# Side-chain requirements of a minibinder against an FAD:protein FMN transferase

An arginine projects from a β-strand of the FAD:protein FMN transferase from Planctomycetaceae, marking a site that also takes in neighbouring loops and a partly acidic helix. A 63-residue minibinder is designed against this surface. All complexes are computer models, and every binding outcome is predicted from them rather than measured.

Target sequence: MTARPEDVPDREDSRQPPQSASRREFLTGRAARREMEQAAGQLADELPSAAAPQAPEGRETVRLATRAMACDFSVILNPGHGEELPAASEALDLVHVLEDQLTVYRPHSEMSLLNTHAAEAPVVVEEKLFRLLVEAAEISRQTEGAFDPTSGPLIALWRECRQAARLPAQAEIDRCLARTGLEHVQFDAAARTVHYLREGVELNLGGIGKGYALDRAAHLLDDGQVSSWLMHGGHSSLLARGQHTGASGWPVGIRNPLFPDRQLATIVLENQAMASSGSGTQHFRLEGKRYGHILDPRNGWPVEGMLSVAVLAPTAALADALSTAFFVLGLEKARQWCDNREDVAALLIPPPRRGQTLQPVVCGIPEDRLFFAEGVTPAE

Starting binder sequence: MLDIEKESTDEVIRVRIRVKIGDEEISPETKKKYLEEVEYFVEYVFEKAKKKGKILILEIIFI

This is the structural model for those sequences.
């Protein structure tokens, strides 16, 4: 069982057989088109726009991995350090413990118990989770709600509608919006409690939880004195320390969001995190329109106008949250954000203008850390 | 590449190890390091399974 929303990564199941589809629907191709549209949405969810660890050809690595949070978590090490493997194994075991704590899809998880009871009375929260929730709230305020840990009702509504192959009614969206916002959540640091000021408020950590797991796992690697490693969760959340043998850090490939068999760029990470969002702008199709997986919590609709975002930050939790926030905020506000923060950088990939190739926008990534594939020219 | 996949349940630890020793682009020194690391990790996970009272299912594939 996993900690992700069921439709993450919006892998639209093809079980949408033309149930009760008439012979007339098959003869006119309507059922086949519906299946192709759902498959395209599912395919978009699976298109890699996230940075995945890419060992260059001929490079030598050791990988330890486990499956958790509906994805693969990997620790990547240099060869020759067998004494580091126990710490890496224990770090990955922690990810399973955190999945059990954070998932909203298991009724006995701490997050589920919080969501069930916090409207009735303040709920005491485990110390590290409390700090994460406070951090998520602060990031939400700093991004003007573009990242919002209270998006649970909206996420649930859209998941339900995608499974039913329908759009939500505006009234359904409006009811979720009424339960969305940090004004409905009260934190008490002295008591370590969380209280919901309205029925139906629901915290969801899907936009920060993988990064948090990487940050927590990193402490175990630090305790084990593992000095050089690259971790990732689901290819979209990464954390690096030190360097791969013979390199100036850990090289990570950025796939072309339009042509996933091609690299767009390589980013070299050293003692920093990276996260990406937006590989799924075509997670869900209905009646010829594409609906991405990432919601704008401020209006309750899927975001348009960005293909992909990669964010570099000091922690993986921050990178995860900001990758979502920048995707929602769009190009101009994301650039302003990076201009005001020396410790945050981004690669922003808007849709190309008609007849043009991709023009990535670079915000604060040093030139000696970012290498574009041949034929790719960044915007000014 | 040395690739180690690990899953654990209340009763079982499953480990699959893939070792690339047939790749001519990997130096003999690195292949030796991989084999030493496999031995180290197998000893570690065996002791962990014993301490936790779990069954170890171990698969080692040389490629």
């Amino acid at each position: 069982m996993t900690a992700r929303p069921e439709d993450v990564p919006d892998r639209e199941d093809s079980r949408q057989p033309p149930q009760s589809a008439s012979r007339r629907e098959f003869l006119t191709g309507r059922a086949a088109r519906r299946e192709m549209e759902q498959a395209a949405g599912q395919l978009a969810d699976e298109l890699p726009s996230a940075a995945a660890p890419q060992a260059p050809e001929g490079r030598e690595t050791v990988r330890l991995a486990t499956r958790a949070m509906a994805c693969d978590f990997s620790v990547i090490l240099n060869p020759g350090h067998g004494e580091e493997l126990p710490a890496a194994s224990e770090a990955l075991d922690l990810v399973h413990v955190l999945e059990d704590q954070l998932t909203v899809y298991r009724p006995h998880s701490e997050m589920s118990l919080l969501n069930t009871h916090a409207a009735e009375a303040p709920v005491v929260v485990e110390e590290k989770l409390f700090r994460l929730l406070v951090e998520a709230a602060e990031i939400s305020r700093q991004t003007e709600g573009a990242f919002d840990p209270t998006s649970g009702p909206l996420i649930a509504l859209w998941r339900e509608c995608r499974q039913a192959a329908r759009l939500p009614a505006q009234a359904e969206i409006d009811r979720c919006l009424a339960r969305t916002g940090l004004e409905h959540v009260q934190f008490d640091a002295a008591a370590r409690t969380v209280h919901y000021l309205r029925e139906g408020v629901e915290l969801n950590l899907g936009g920060i939880g993988k990064g948090y797991a990487l940050d927590r796992a990193a402490h175990l690697l630090d305790d084990g004195q593992v000095s050089s490693w690259l971790m990732h969760g689901g290819h979209s959340s990464l954390l690096a320390r030190g360097q791969h043998t013979g390199a100036s850090g850990w090289p990570v490939g950025i796939r072309n969001p339009l042509f996933p068999d091609r690299q767009l760029a390589t980013i070299v990470l050293e003692n920093q995190a990276m996260a990406s969002s937006g590989s799924g702008t075509q997670h869900f199709r209905l009646e010829g329109k594409r609906y991405g997986h990432i919601l704008d919590p401020r209006n309750g609709w899927p975001v348009e106008g960005m293909l992909s975002v990669a964010v570099l930050a000091p922690t993986a939790a921050l990178a995860d949250a900001l990758s979502t926030a920048f995707f929602v905020l769009g190009l101009e506000k994301a650039r302003q954000w990076c201009d005001n923060r020396e410790d945050v950088a981004a690669l922003l990939i808007p849709p190309p203008r008609r007849g043009q190739t991709l023009q990535p926008v670079v915000c604060g990534i040093p030139e000696d850390r970012l290498f574009f594939a041949e034929g790719v020219t960044p915007a000014e | 590449m040395l690739d180690i996949e690990k899953e654990s349940t209340d009763e079982v630890i499953r480990v699959r190890i893939r070792v690339k020793i047939g790749d001519e682009e990997i130096s003999p020194e690195t292949k030796k390091k991989y084999l030493e690391e496999v031995e180290y990790f197998v000893e570690y996970v065996f002791e962990k399974a014993k301490k936790k009272g779990k069954i170890l299912i171990l698969e080692i594939i040389f490629i």

The binder's first strand pairs with the backbone of target Thr61, Arg63 and Ala65. Its first helix runs past the target's Pro79–His81 loop and along the helix carrying Leu85, Ser89 and Asp93. Each variant is compared with the baseline, the best design up to that point. Mutations are always in the binder.

## 1. Ser27His and Tyr44Phe

By the model's reckoning, the Ser27His and Tyr44Phe variant binds about as well as the baseline. Loop residue 27 bonds to target Glu60 through its backbone, which histidine preserves. On the helix, Phe44 still rests against target Pro86 and Ser89 but lacks the hydroxyl that bonded to Glu90, suggesting that this bond is dispensable. The baseline stands.

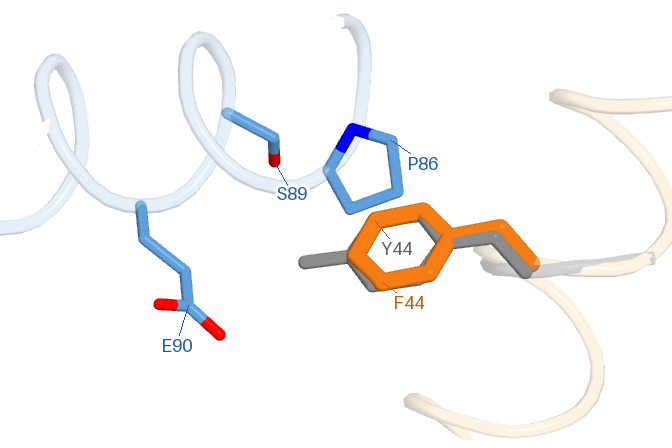
Tyr44Phe beside target Pro86, Ser89 and Glu90, with the old side chain gray, the new one orange and target residues blue. Only one of the repeated predictions is pictured each time, with dashes for its possible hydrogen bonds; the text counts only contacts that most of the models share.

## 2. Lys48Arg

Lys48Arg is expected to come out level with the baseline. The helix lysine forms salt bridges with target Glu90 and Asp93, whereas arginine pairs only with Glu90. Either positive side chain appears to suit this acidic patch, and lysine stays.

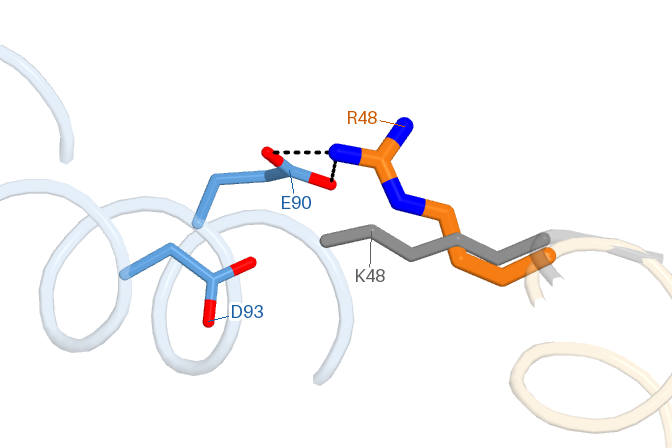
Lys48Arg with target Glu90 and Asp93.

## 3. Asp3Glu and Tyr34Phe

With Asp3Glu and Tyr34Phe, the predicted complex weakens sharply, and the model cannot place the binder reliably. In the baseline, strand residue Asp3 forms a salt bridge with target Arg63, while helix residue Tyr34 lies against target Val62 and Pro79 and bonds to the Thr61 backbone. Lengthening the acid or removing the hydroxyl could each be responsible. Both mutations are discarded.

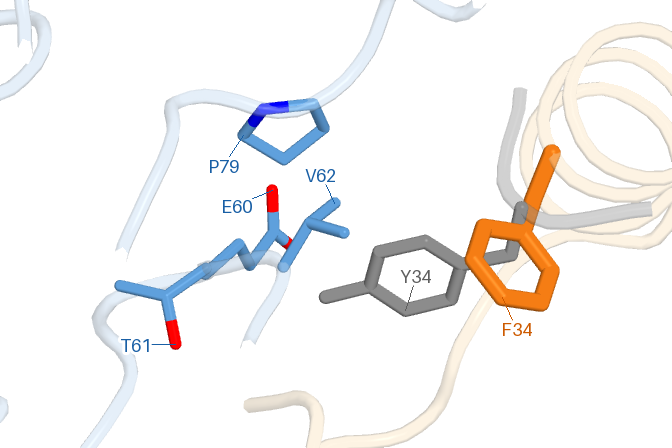
Tyr34Phe, superimposed on the earlier design's pose, with target Glu60, Thr61, Val62 and Pro79.

## 4. Ile26Val

In terms of predicted binding, Ile26Val is a step backward. The loop isoleucine leans on target Glu60, but valine, one carbon smaller, makes no lasting contact, and the binder repositions. The extra reach probably helps seat this loop, so isoleucine remains.

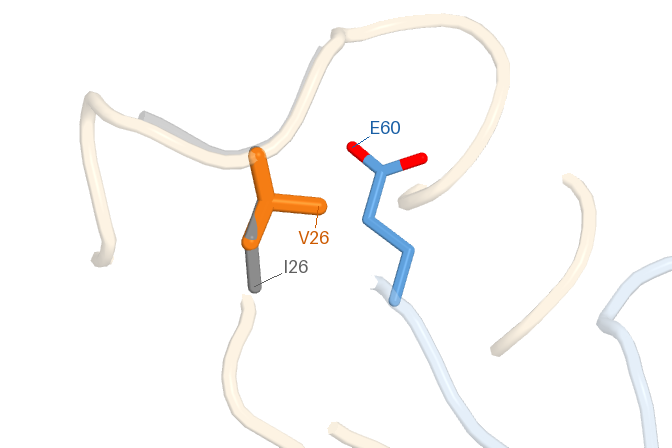
Ile26Val near target Glu60, with the old binder superimposed on the new pose.

## 5. Lys33Leu

Lys33Leu is predicted to preserve affinity. Although the binder moves, leucine covers target Pro79 and Gly80 as lysine does. This helix position seems to contribute through its hydrocarbon portion rather than its charge. The baseline is unchanged.

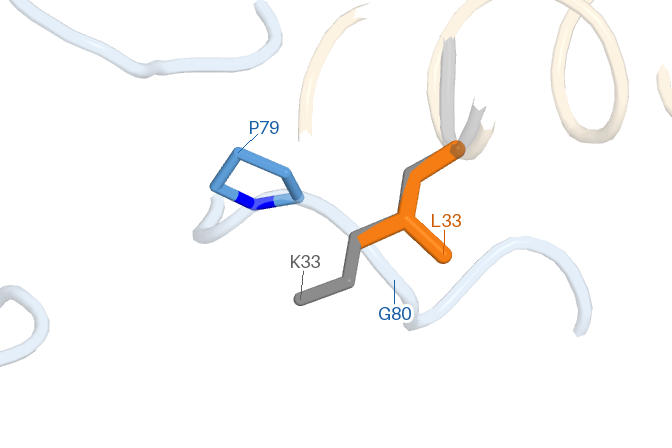
Lys33Leu beside target Pro79 and Gly80, with the old binder superimposed on the new pose.

## 6. Ile4Ala

The model rates Ile4Ala a far weaker binder than the baseline. Alanine retains the strand's backbone bonds to target Arg63 and Ala65 and still touches Leu64, so the contacts alone do not explain the loss. A methyl group plausibly buries too little nonpolar surface, or supports the binder's own fold poorly. Isoleucine is kept.

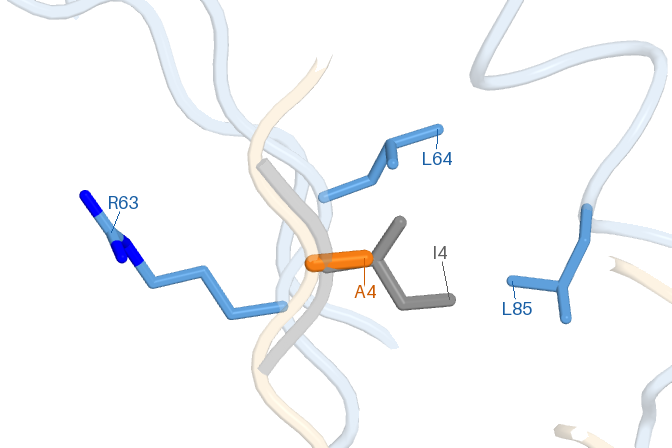
Ile4Ala with target Arg63, Leu64 and Leu85.

## 7. Glu37Asp

Glu37Asp should, on the prediction, come out ahead of the baseline. The helix glutamate bonds to the backbone of target Gly80 and His81. Aspartate extends this bonding to Gly82, while giving up contact with Pro79. The shorter acid probably fits better where the loop enters the target helix, since exposed backbone amides at such sites welcome a carboxylate.

As the binder resettles, its Tyr44 gains a bond to target Ser89, its Tyr34 loses the bond to Thr61, and its Tyr40 and Phe41 leave Pro86 and Ser89, respectively. This variant becomes the baseline.

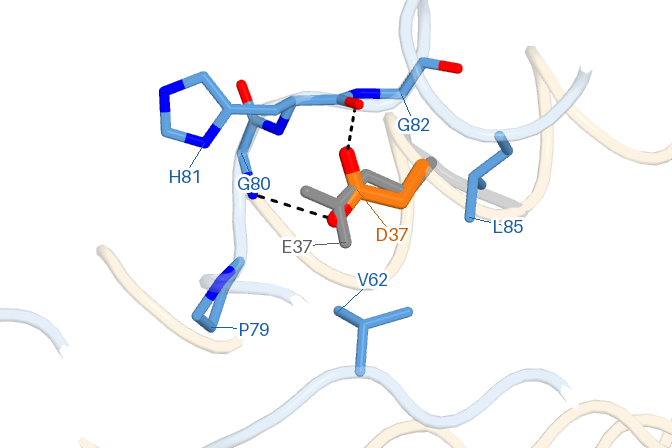
Glu37Asp with target Val62, Pro79, Gly80, His81, Gly82 and Leu85, the old binder superimposed on the new pose.

## 8. Lys6Tyr and Glu43Lys

With Lys6Tyr and Glu43Lys, the modelled complex strengthens. Strand residue 6 keeps its backbone bonds to target Ala65 and Thr66. It trades a bond to Ser89 and a salt bridge with Asp93 for ring contacts with Leu64, Ser89 and Asp93, plus a hydrogen bond to Asp93. In the adjusted pose, binder Ile4, Glu7 and Tyr40 reach target Leu85, His96 and Pro86, respectively, while binder Tyr44 releases Ser89 and Glu90.

Helix residue 43 makes no persistent target contact in either form. A ring bridging the target's strand and helix is therefore the likelier cause, although the pairing prevents firm attribution. Both mutations enter the baseline.

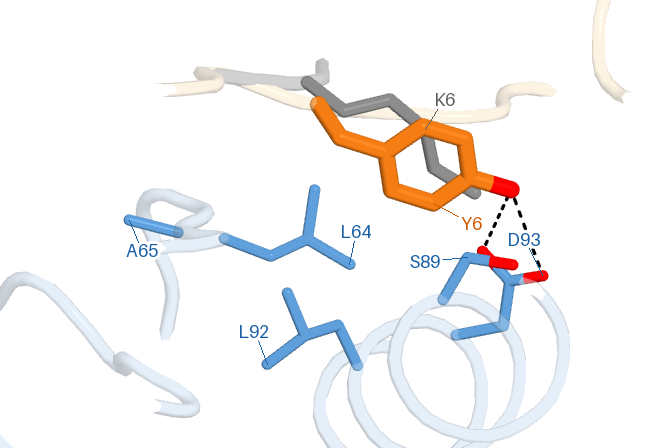
Lys6Tyr with target Leu64, Ala65, Ser89, Leu92 and Asp93.

## 9. Ser8Glu

For predicted binding, Ser8Glu is a setback. The strand serine only grazes target Asp93, and glutamate puts a negative charge next to that acid. Repulsion may explain the accompanying movement, in which binder Tyr6 loses target Leu64 and Ser89, and binder Ile4 loses Leu85. New contacts from binder Tyr44 and Lys48 to target Ser89 apparently do not compensate. Serine stays.

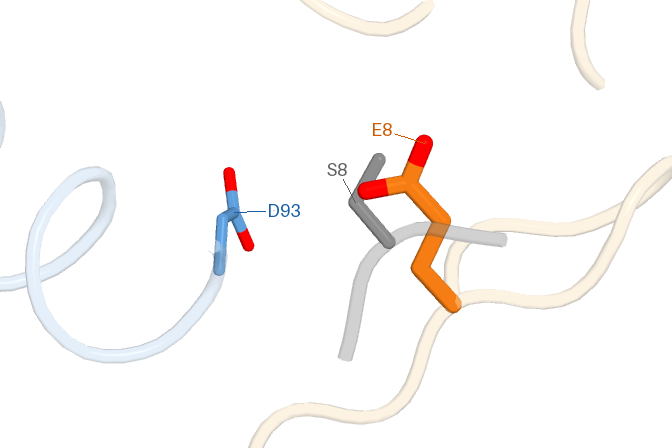
Ser8Glu beside target Asp93.

## 10. Phe41Trp

Phe41Trp is classed as affinity-preserving in the model. With some repositioning, tryptophan meets the same target residues as phenylalanine: Leu64, Leu85 and Ser89. This largely nonpolar patch seems to accommodate a larger ring on the binder helix without rewarding it. The baseline holds.

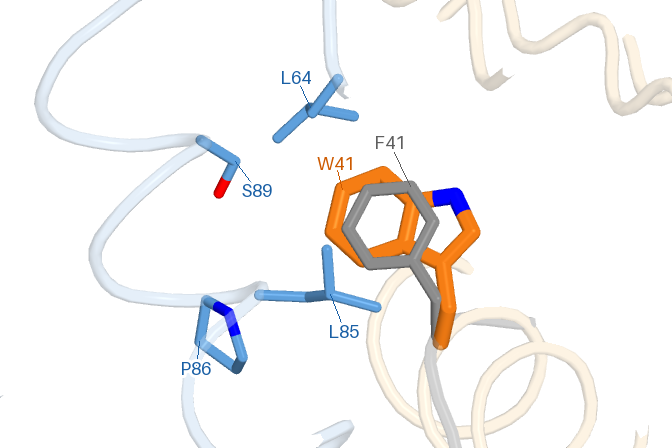
Phe41Trp with target Leu64, Leu85, Pro86 and Ser89.

## 11. Glu5Pro and Glu25Gly

As modelled, the Glu5Pro and Glu25Gly variant is as good a binder as the baseline. Strand residue 5 only brushes target Ala65 before and after, and loop residue 25 loses a marginal contact with target Arg59. The binder moves and its Ile4 leaves target Leu85, while its Met1 meets Arg63 and its Tyr44 bonds to Ser89. Both glutamates appear peripheral, and neither mutation is adopted.

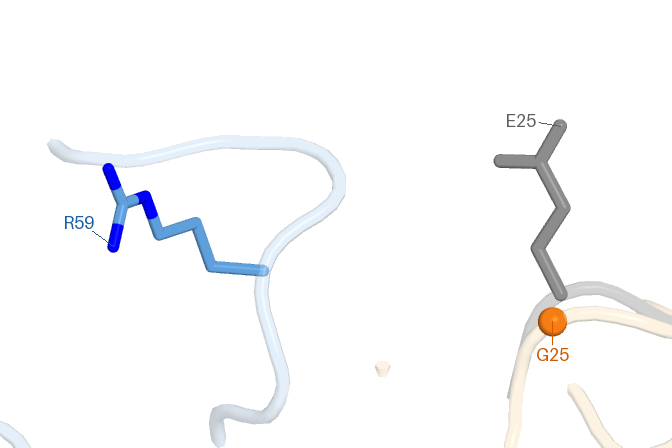
Glu25Gly near target Arg59.

## 12. Ile4Val and Glu7Leu

Ile4Val with Glu7Leu is expected to finish level with the baseline. Val4 preserves the strand pairing and contact with target Leu64 but misses Leu85. Leu7 touches target His96 as glutamate does, and binder Tyr6 slips off target Leu64. Set against the alanine result, this suggests that a branched nonpolar side chain supplies enough bulk at position 4. Neither change is kept.

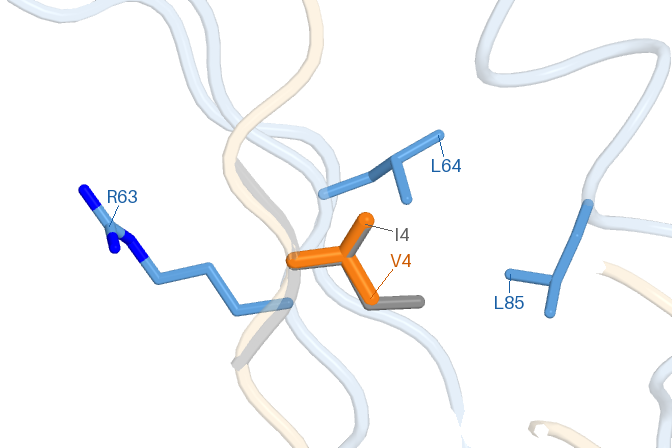
Ile4Val with target Arg63, Leu64 and Leu85.

## 13. Glu5Asp and Glu25Asp

With Glu5Asp and Glu25Asp, the predicted complex holds much as before. In a shifted pose, Asp5 forms a salt bridge with target Arg23, outside the main site, while Asp25 loses the faint contact with target Arg59. The new ion pair brings no evident net benefit, perhaps because it is exposed to water. The baseline is retained.

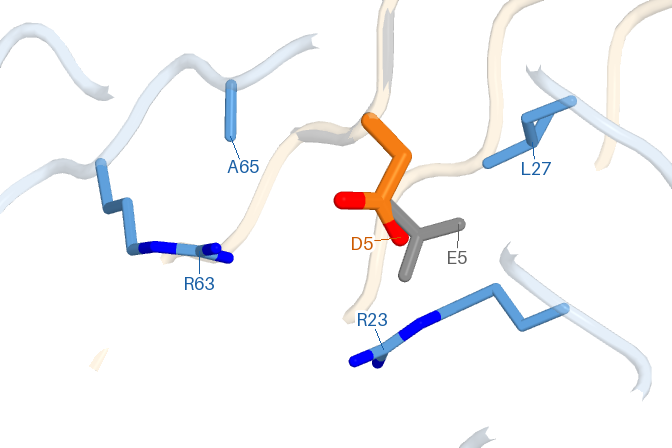
Glu5Asp with target Arg23, Leu27, Arg63 and Ala65, the old binder superimposed on the new pose.

## 14. Tyr40His and Phe41Arg

In predicted binding, Tyr40His with Phe41Arg falls behind the baseline. His40 keeps target Gly82 and Glu83 but loses Pro86. Arg41 bonds to target Ser89 and abandons Leu64 and Leu85. The strand also rearranges: binder Glu5 pairs with target Arg63, binder Tyr6 moves from Ser89 and Asp93 to Ala65 and Thr66, and binder Glu7 leaves His96. A charge probably suits the leucine patch poorly, though either mutation may contribute. Both are dropped.

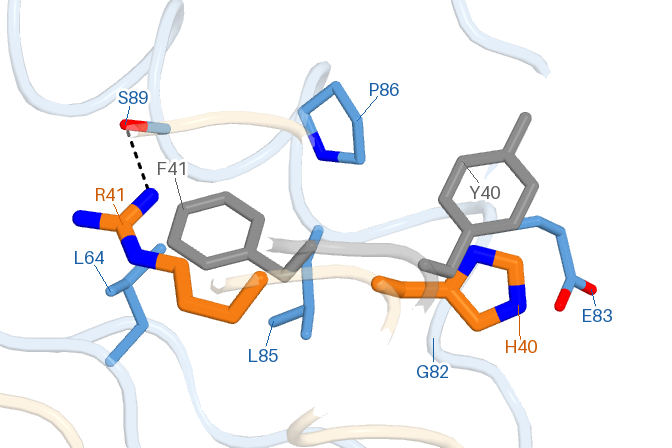
Tyr40His and Phe41Arg with target Leu64, Gly82, Glu83, Leu85, Pro86 and Ser89.

## 15. Glu7Asp and Phe41Val

The Glu7Asp and Phe41Val variant is predicted to lower affinity greatly. Asp7 only skims target Thr66 and His96, and Val41 retains Leu85 but not Leu64 or Ser89. As the pose changes, binder Tyr44 and Lys48 gain target Ser89, binder Tyr6 loses it, and binder Asp37 sits less closely against target Gly82. An underfilled leucine patch is a plausible cause, but the shorter acid may share the blame. Neither is carried forward.

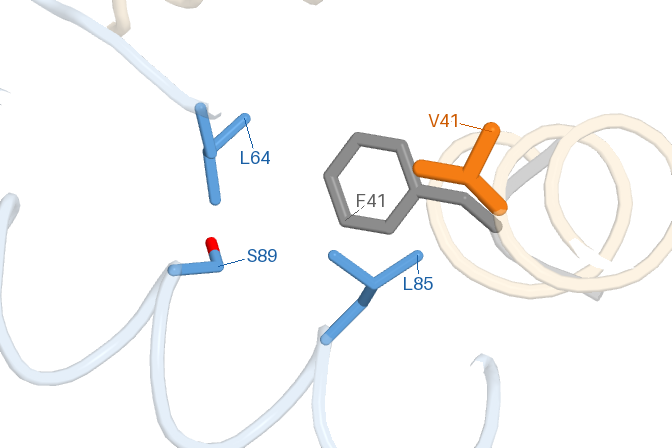
Phe41Val with target Leu64, Leu85 and Ser89.

## 16. Glu7Leu

By the model's estimate, Glu7Leu alone matches the baseline. The binder shifts, yet leucine lies against target His96 as glutamate does, so this contact seems not to need a charge. Glutamate remains.

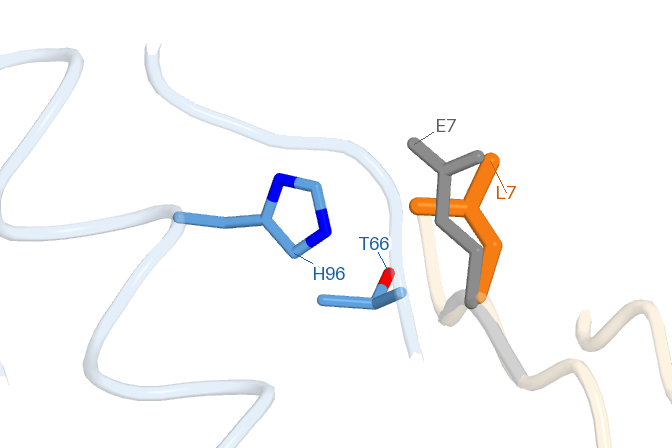
Glu7Leu with target Thr66 and His96.

## What the target asks of a binder

The best design is variant 8, which carries Lys6Tyr, Glu37Asp and Glu43Lys. It is predicted to bind better than the starting design, with a confidently modelled interface.

Final binder sequence: MLDIEYESTDEVIRVRIRVKIGDEEISPETKKKYLEDVEYFVKYVFEKAKKKGKILILEIIFI

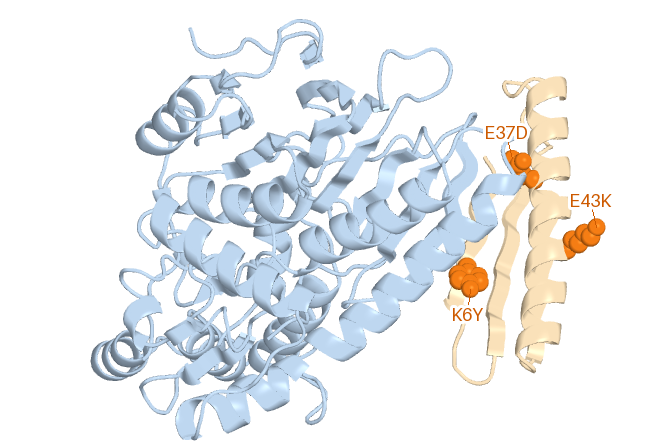
The final complex, with the target pale blue, the binder pale orange and side chains that differ from the start as orange spheres.

The predictions favor a binder strand paired with target Thr61–Ala65, together with nonpolar cover for target Leu64 and Leu85. That cover comes from isoleucine or valine at binder position 4 and a large aromatic ring at 41. They also favor aspartate at 37, facing the target's Gly80–Gly82 backbone, and probably tyrosine at 6, reaching from target Leu64 to Asp93. Binder Ile26 is worth keeping, as are Asp3, Tyr34 and Tyr40, although the evidence for these last three comes only from paired mutations. Binder positions 5, 25, 27, 33, 44 and 48 tolerate the substitutions tried, and position 7 accepts leucine.

The predictions argue against alanine at binder position 4, valine at 26 and an acid at 8, beside target Asp93. Less certainly, they disfavor a small or charged side chain at 41.